Nanobody designs against the transcriptional regulator YhcF

The target was YhcF, a GntR-family DNA-binding transcriptional regulator from Dermacoccaceae, possibly represented by a single domain. The site lay in the first half of its chain, mostly on loops, with some helical residues. All structures and binding outcomes here were computed, and none was measured in an assay.

Target: MFIPQRNAAVAGENAKVFTIDRESAQPTYEQICDQVAEGVRAGDFVVGSKLPTVRGLAADLRIAPGTVAKAYTELERSGLIVTRGRAGTFICAGQDTAAEELERAARELVVRVRRWNPARADVLAVVEQALKQDGIN

Starting nanobody: EVQLVESGGGLVQPGGSLRLSCVGSGRDLSFYLLGWYRQAPGQEPEFLARINNGGRAKYADSVKGRFTISRDLAKSTVYLQMDYLKPEDTAVYYCNAINMFSGENAWGQGTQVTVSS

Here is the predicted structure of the unmutated complex.
């Protein structure tokens, strides 16, 4: 029985796999969230894609289950996933939904600040600074 | 750990078709990048096709238009439909699964496909 060598067997392969950088200043749960969001933007996850259980993902990534639970809570709060009890956890936002979520967040910002009648330029400057602080360029 | 078993190989004449199946057990295949490779004697292994978690497929240029990867996650099975087979397609065909979170690879034992008159 033959098993192909990893390097030789994957000529032309581009498999995307989660990576956890334990040396990073970024908390592990945020790394998980970012990589799920990236998978949605790239089309590697679509609406209805199933994610592992908290314990299953923790085992696969070799991290604490509490860290995965925190990541799933944040992903659900942001609308990227939904938990359906014993049926599992599923992607509920696709590529187009990521753009729709940006539009929704922008509308919410405007509604929340409208009563203070802020200058357009001030709103834009504050948003731009927030993006820079989170490393969004 | 996921375990993979291929079937469906055999002898076929040039221009013919075969459908390979790969049944996985031990883990839910929905968390895996699933693919097919082949190797002829004395040659480097060759990537053929991969299907990702979202169902998007990629193909090697050598088989694009002739081979189709698909899956039935409820049956824990990935397929390779091979049409318009040529003598050059003669090889052992391997199913591959990569856990997209851990990076662990699993391989089947291989199934022989022989295209000959």
């Amino acid at each position: 029985m033959f098993i192909p060598q990893r390097n030789a067997a994957v000529a032309g392969e581009n498999a995307k796999v989660f990576t956890i950088d334990r040396e990073s200043a970024q908390p592990t749960y945020e790394q998980i969230c970012d990589q799920v969001a990236e998978g949605v933007r790239a089309g590697d996850f679509v609406v209805g894609s199933k994610l592992p259980t908290v314990r299953g993902l923790a085992a696969d990534l070799r991290i604490a289950p509490g860290t995965v639970a925190k990541a799933y809570t944040e992903l659900e709060r942001s609308g990227l996933i939904v938990t359906r009890g014993r049926a599992g956890t599923f992607i509920c936002a696709g590529q187009d939904t990521a753009a729709e979520e940006l539009e929704r967040a922008a509308r919410e910002l405007v509604v929340r600040v409208r009563r203070w009648n802020p200058a357009r330029a001030d709103v834009l400057a504050v948003v731009e600074q927030a993006l820079k602080q989170d490393g969004i360029n | 750990e996921v375990q993979l078993v291929e079937s469906g190989g055999g002898l076929v004449q040039p221009g013919g078709s075969l459908r390979l199946s790969c049944v996985g057990s031990g883990r839910d295949l929905s968390f895996y990048l699933l693919g097919w490779y082949r190797q002829a004697p004395g040659q480097e292994p060759e990537f053929l096709a991969r299907i990702n978690n979202g169902g998007r497929a990629k193909y090697a240029d050598s088989v694009k238009g002739r081979f189709t990867i698909s899956r039935d996650l409820a049956k824990s099975t990935v397929y390779l439909q091979m049409d318009y087979l040529k003598p050059e397609d003669t090889a052992v065909y391997y199913c591959n699964a990569i856990n997209m979170f851990s990076g662990e690879n699993a391989w089947g034992q291989g199934t022989q496909v022989t295209v000959s008159s």

Numbering ran sequentially along each chain, without an antibody scheme. Every mutation was in the binder. Each design was built on and compared with the working design, the best so far, which changed only where stated.

1. Tryptophan in place of Phe31 (CDR1), with methionine in place of Asn53 (CDR2), yielded a looser predicted binder. Phe31 had rested on target Lys50, Leu51 and Pro52, while Asn53 touched target Phe45 and hydrogen-bonded to its Ser49. The variant could not be placed reliably, leaving the cause unclear.

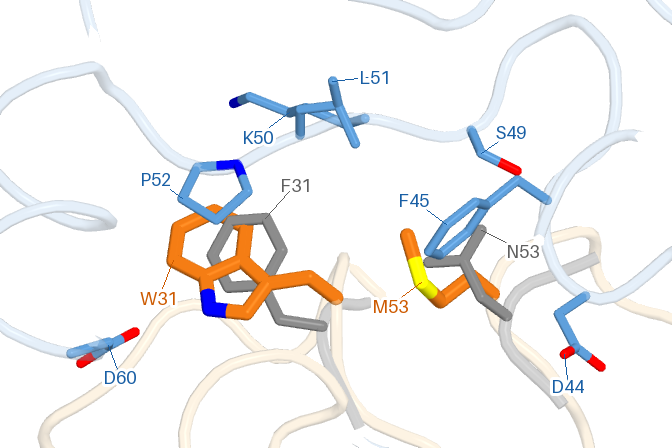
Tryptophan at 31 and methionine at 53 near target Phe45 and Pro52, with old side chains gray, new ones orange and target residues blue. Only one of the repeated predictions is pictured each time, with dashes for its possible hydrogen bonds; the text follows the consensus of the predictions, so the two can differ.

2. With serine in place of Gly54 (CDR2) and phenylalanine in place of Met100 (CDR3), the modelled grip was far looser. The original residues had made backbone hydrogen bonds to target Asp44 and Phe18, respectively, and Met100 also touched target Phe45. No dependable pose emerged to implicate either mutation.

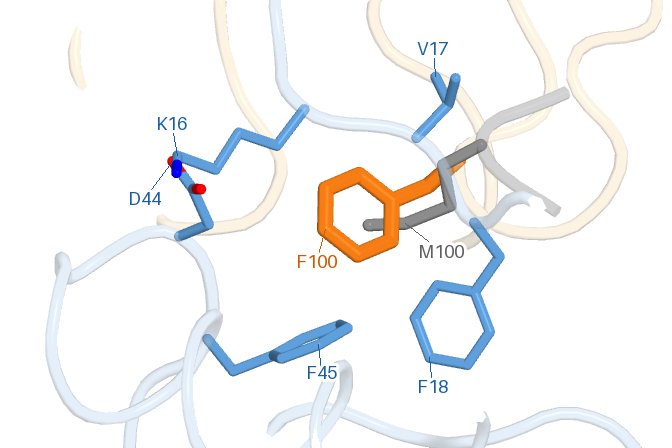
Phenylalanine at 100 near target Val17, Phe18 and Phe45.

3. After tyrosine went in place of Phe31 and leucine in place of Phe101 (CDR3), the binder was predicted to hold on far more loosely. Phe101 had lain against target Phe18, Pro52 and Leu57. Leucine may have covered that hydrophobic patch poorly, but the pose was uncertain and tyrosine could also have been responsible.

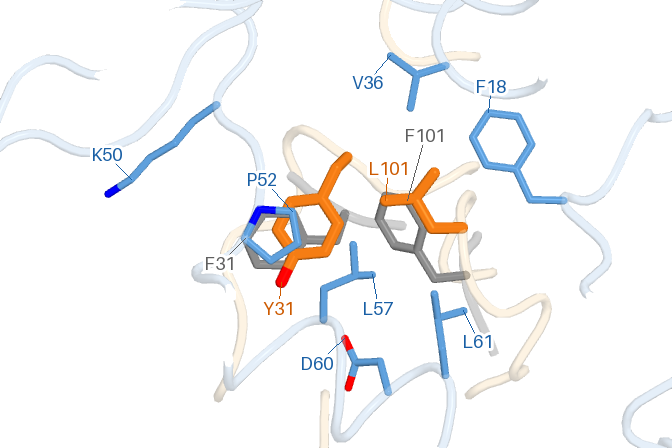
Leucine at 101 and tyrosine at 31 near target Phe18, Pro52 and Leu57.

4. Glutamine in place of both Phe31 and Arg50 (CDR2) was compared with the working design, and its predicted binding was judged far worse. No clear binding mode remained. The mutations removed a packing ring and the charge that paired with target Glu13, and either loss might have mattered.

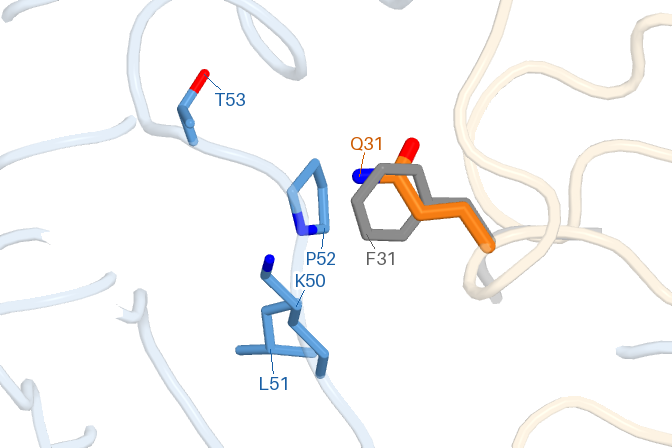
Glutamine at 31 near target Lys50, Leu51 and Pro52.

5. Aspartate in place of Ser102 and glutamate in place of Gly103, both in CDR3, yielded a far looser computed binder. Ser102 had sat against target Asp60, and Gly103 grazed target Arg6 and Val17. Repulsion from Asp60 was plausible, though the pose was too doubtful to confirm it.

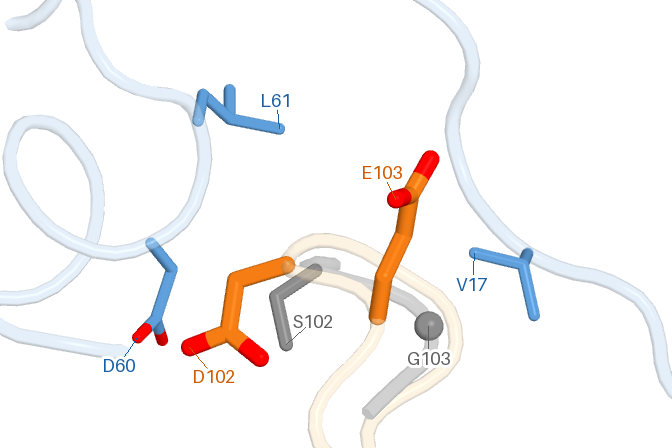
Aspartate at 102 and glutamate at 103, overlaid on the earlier pose near target Val17 and Asp60.

6. With methionine in place of Asn53 and phenylalanine in place of Met100, the predicted grip was tighter. Met53 gave up the bond to target Ser49 and lay against target Asp44 and Phe45. Phe100 kept its backbone bond and spread over target Lys16, Val17, Phe18, Asp44 and Phe45, while binder Phe101 also reached that last ring. Broader hydrophobic packing probably helped, although each mutation had earlier lost with a different partner. This became the working design.

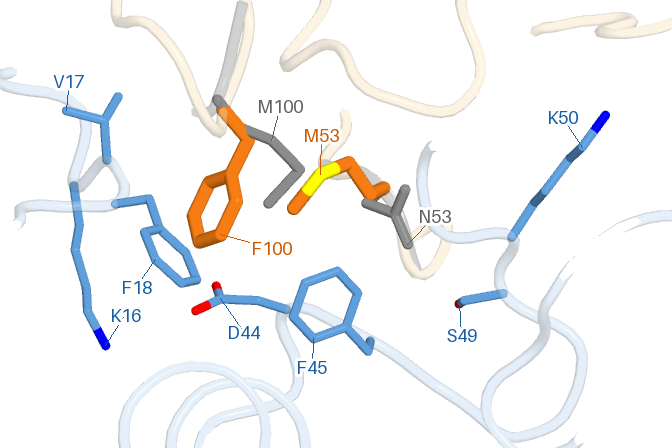
Phenylalanine at 100 and methionine at 53 near target Phe18, Asp44 and Phe45.

7. After valine went in place of Asn52 (CDR2), the binder was expected to hold on about as tightly. A hydrogen bond to the backbone of target Gly43 gave way to packing against target Asp44, apparently an even trade. Asn52 stayed.

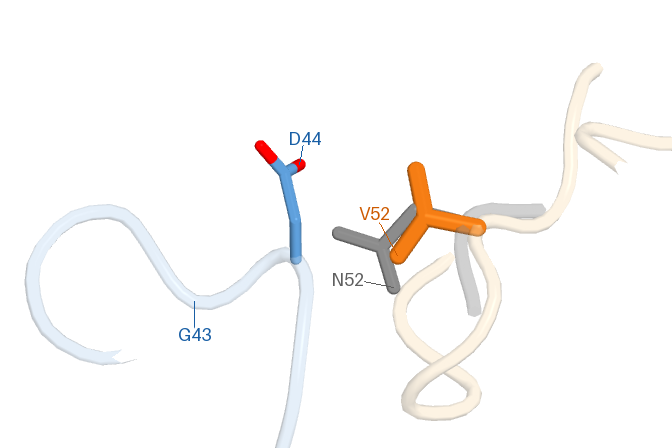
Valine at 52 near target Gly43 and Asp44.

8. Histidine in place of Leu33 (CDR1), with tyrosine in place of Gly54, was judged far worse in predicted binding. Leu33 had only brushed target Ala15, Lys16 and Val17. Glycine's close backbone approach to target Asp44 may have left little room for a ring, but no trustworthy pose tested this.

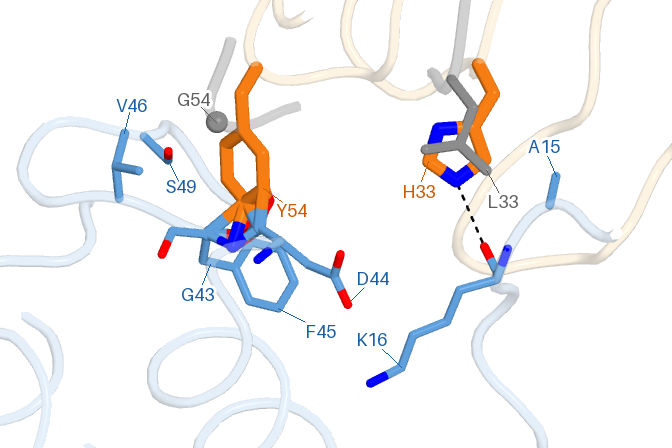
Tyrosine at 54 and histidine at 33 near target Ala15 and Asp44.

9. Arginine in place of Asn52 yielded a tighter predicted binder. It exchanged the bond to target Gly43 for one to the backbone of target Lys16 and a salt bridge with target Asp44. Its reach and charge probably supplied what asparagine and valine lacked. Elsewhere, binder Tyr37, Pro45 and Phe101 picked up target Glu13, Val10 and Asp60, respectively, while binder Asp28 and Phe31 released target Lys50. Arg52 joined the working design.

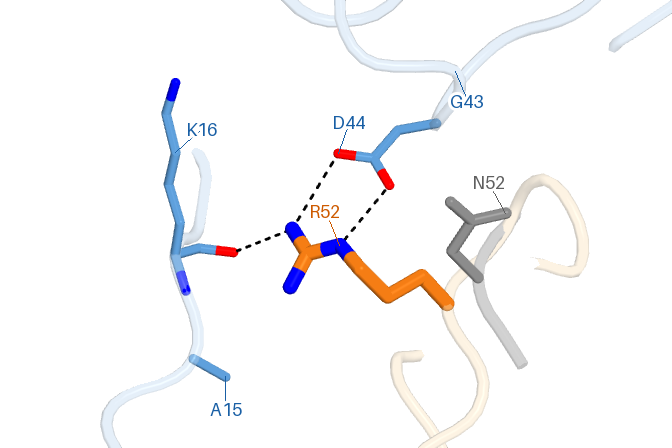
Arginine at 52 near target Lys16 and Asp44.

10. With glycine in place of Arg56 (CDR2), the computed grip was far looser. Arginine had hydrogen-bonded to the backbone of target Ala42, whereas glycine made no lasting contact. Binder Tyr37 and Phe101 also lost their new contacts, though binder Trp107 gained target Pro4. Lost positive charge or added loop flexibility may have contributed.

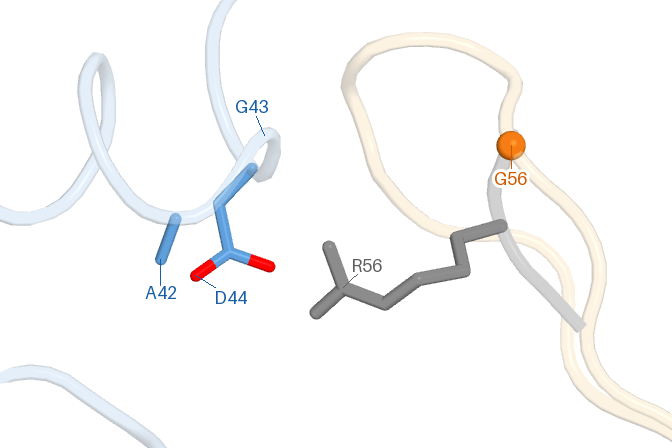
Glycine at 56 near target Ala42 and Asp44.

11. After glutamate went in place of Leu33, the binder was predicted to hold on far more loosely. Glutamate pressed against target Ala15 but brought negative charge close to target Asp44, a likely source of repulsion. Despite some added packing, binder Arg52 lost its bond to target Lys16, and binder Tyr37 its bond to target Glu13.

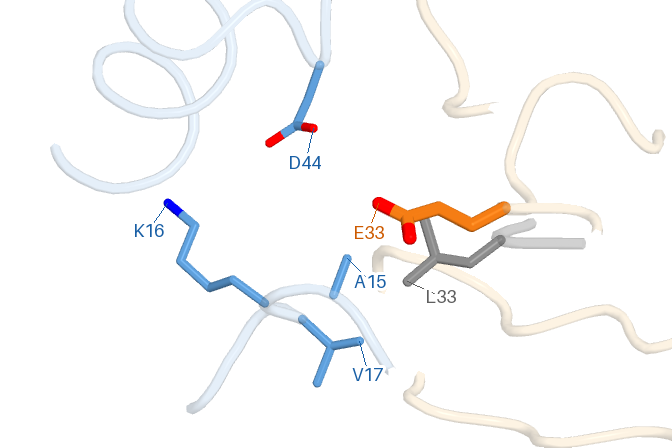
Glutamate at 33 near target Ala15 and Asp44.

12. Isoleucine in place of Phe100 was judged far worse in modelled binding. It kept the backbone bond and the packing on target Phe18 and Phe45 but missed target Val17. The links from binder Arg50 to target Glu13 and binder Arg52 to target Lys16 also disappeared. A broad, flat ring seemed to seat the binder better than a branched chain.

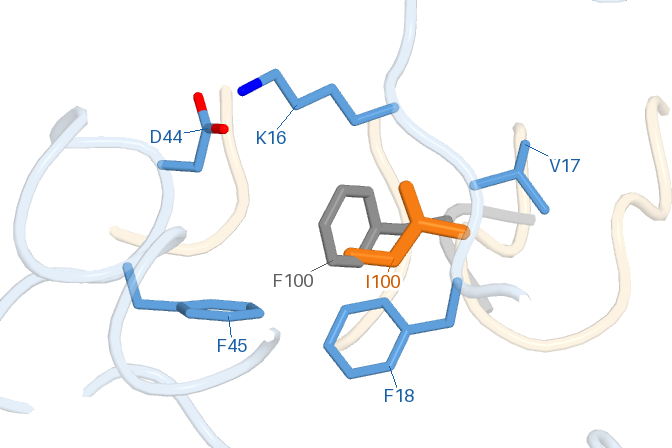
Isoleucine at 100 near target Val17, Phe18 and Phe45.

13. Glutamate in place of Phe31, with tyrosine in place of Met53, yielded a far looser predicted binder. Phe31 had covered target Leu51 and Pro52, and Met53 target Phe45. Charge or extra bulk might have suited these nonpolar surfaces poorly, but the variant's position was unresolved.

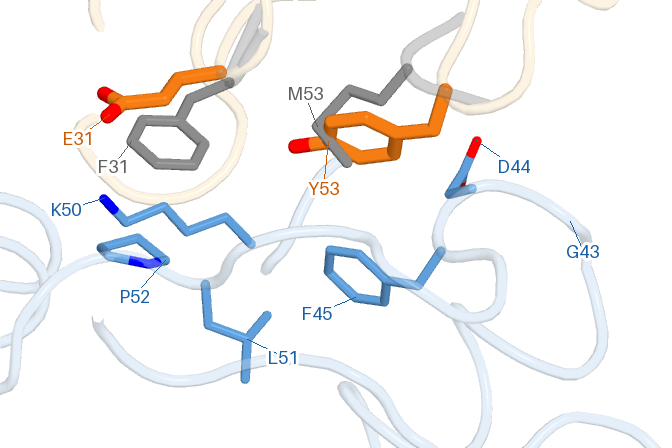
Tyrosine at 53 and glutamate at 31, overlaid on the earlier pose near target Phe45 and Pro52.

14. With arginine in place of Phe100 and isoleucine in place of Glu104 (CDR3), the expected grip was far looser. The pair put charge at a hydrophobic contact and removed Glu104's salt bridge with target Arg62. No convincing complex formed to separate the effects.

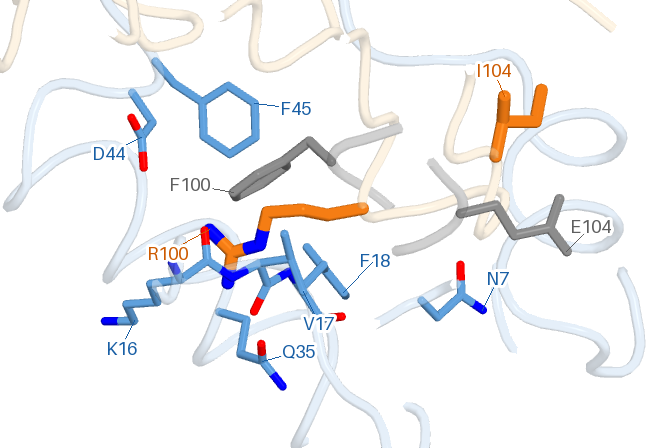
Arginine at 100 and isoleucine at 104, overlaid on the earlier pose near target Phe18 and Phe45.

15. After aspartate went in place of both Leu33 and Glu104, the binder was predicted to hold on far more loosely. Its placement was unreliable. An acid at 33 may again have repelled target Asp44, though shortening the partner of target Arg62 could also have counted.

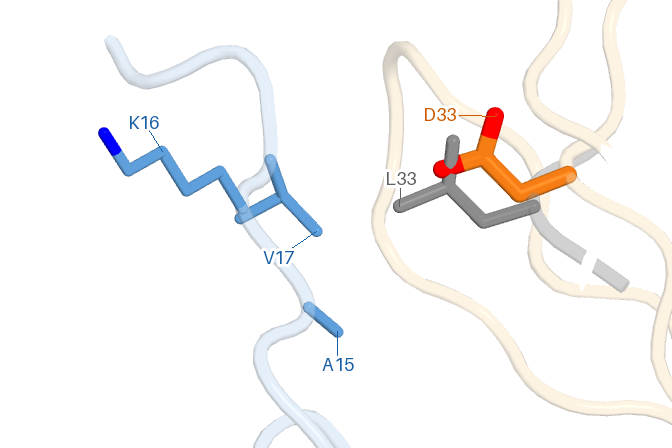
Aspartate at 33 near target Ala15, Lys16 and Val17.

16. Arginine in place of Phe100, with glutamine in place of Ser102, was judged far worse in computed binding. The variant found no settled pose. Losing the ring was again a suspect, but glutamine might also have crowded target Asp60.

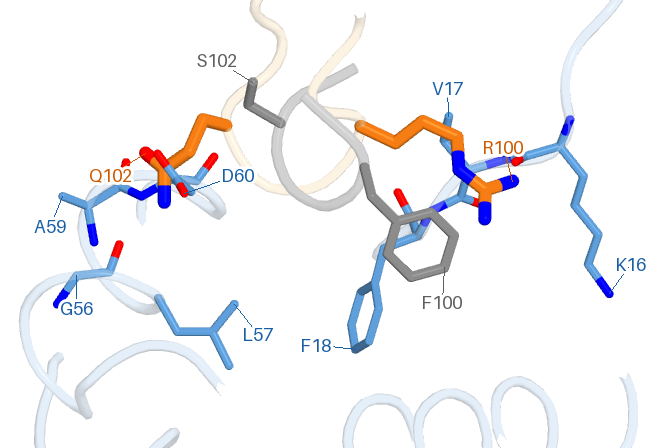
Arginine at 100 and glutamine at 102, overlaid on the earlier pose near target Phe18 and Asp60.

17. Tyrosine in place of Phe101, with histidine in place of Glu104, yielded a tighter predicted binder. Tyr101 kept the ring's contacts with target Phe18, Phe45, Pro52, Leu57 and Asp60, while His104 lost the bridge to target Arg62 and found no stable partner. Binder Lys58 gained target Glu13, and binder Pro45 left target Val10. These contacts did not clearly explain the gain, and neither mutation was tested alone. Both were kept.

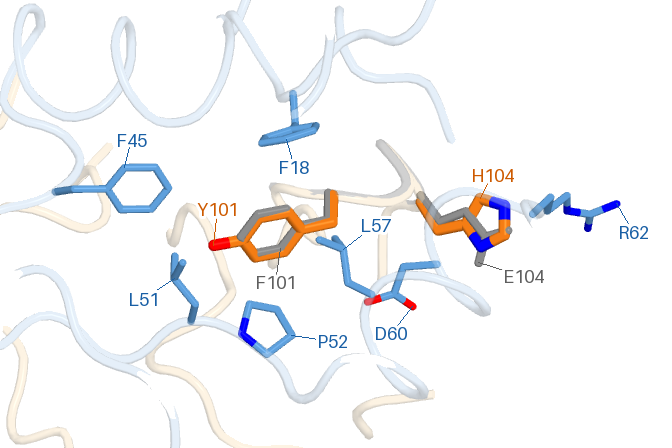
Tyrosine at 101 and histidine at 104 near target Phe18, Leu57, Asp60 and Arg62.

Design 17 was the best overall, carrying Arg52, Met53, Phe100, Tyr101 and His104. It had a confidently modelled interface and far better predicted binding than the start.

Final nanobody: EVQLVESGGGLVQPGGSLRLSCVGSGRDLSFYLLGWYRQAPGQEPEFLARIRMGGRAKYADSVKGRFTISRDLAKSTVYLQMDYLKPEDTAVYYCNAINFYSGHNAWGQGTQVTVSS

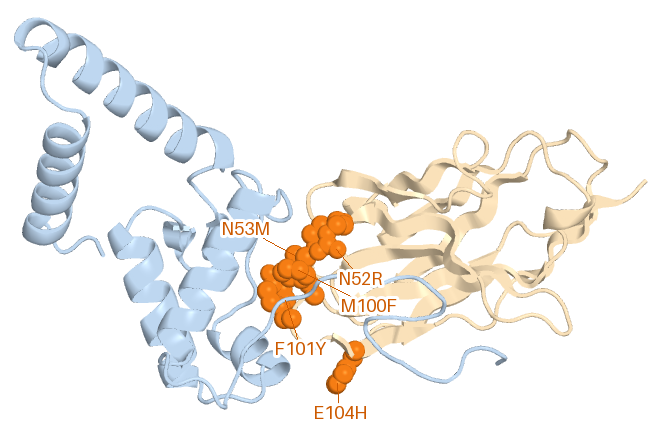
The final complex, with the target pale blue, the binder pale orange and side chains differing from the start as orange spheres.

The predictions favored aromatic rings at binder positions 100 and 101, covering target Val17, Phe18, Phe45, Pro52 and Leu57, flanked by nonpolar Met53 and Phe31. Backbone bonds from binder Gly54 and Phe100 tied this core to target Asp44 and Phe18. Around it, positive side chains met the target's acids: Arg52 at Asp44, Arg50 and Lys58 at Glu13, and Arg27 at Asp60. Binder framework residues Tyr37, Phe47, Tyr94 and Trp107 held the target's N-terminal stretch.

Single mutations argued against an acid at binder position 33, isoleucine at 100 and glycine at 56, although Arg56 showed no steady contact in the final model. Replacing binder Phe31, Gly54 or Ser102 was also disfavored, less certainly, because those positions were only ever changed in pairs.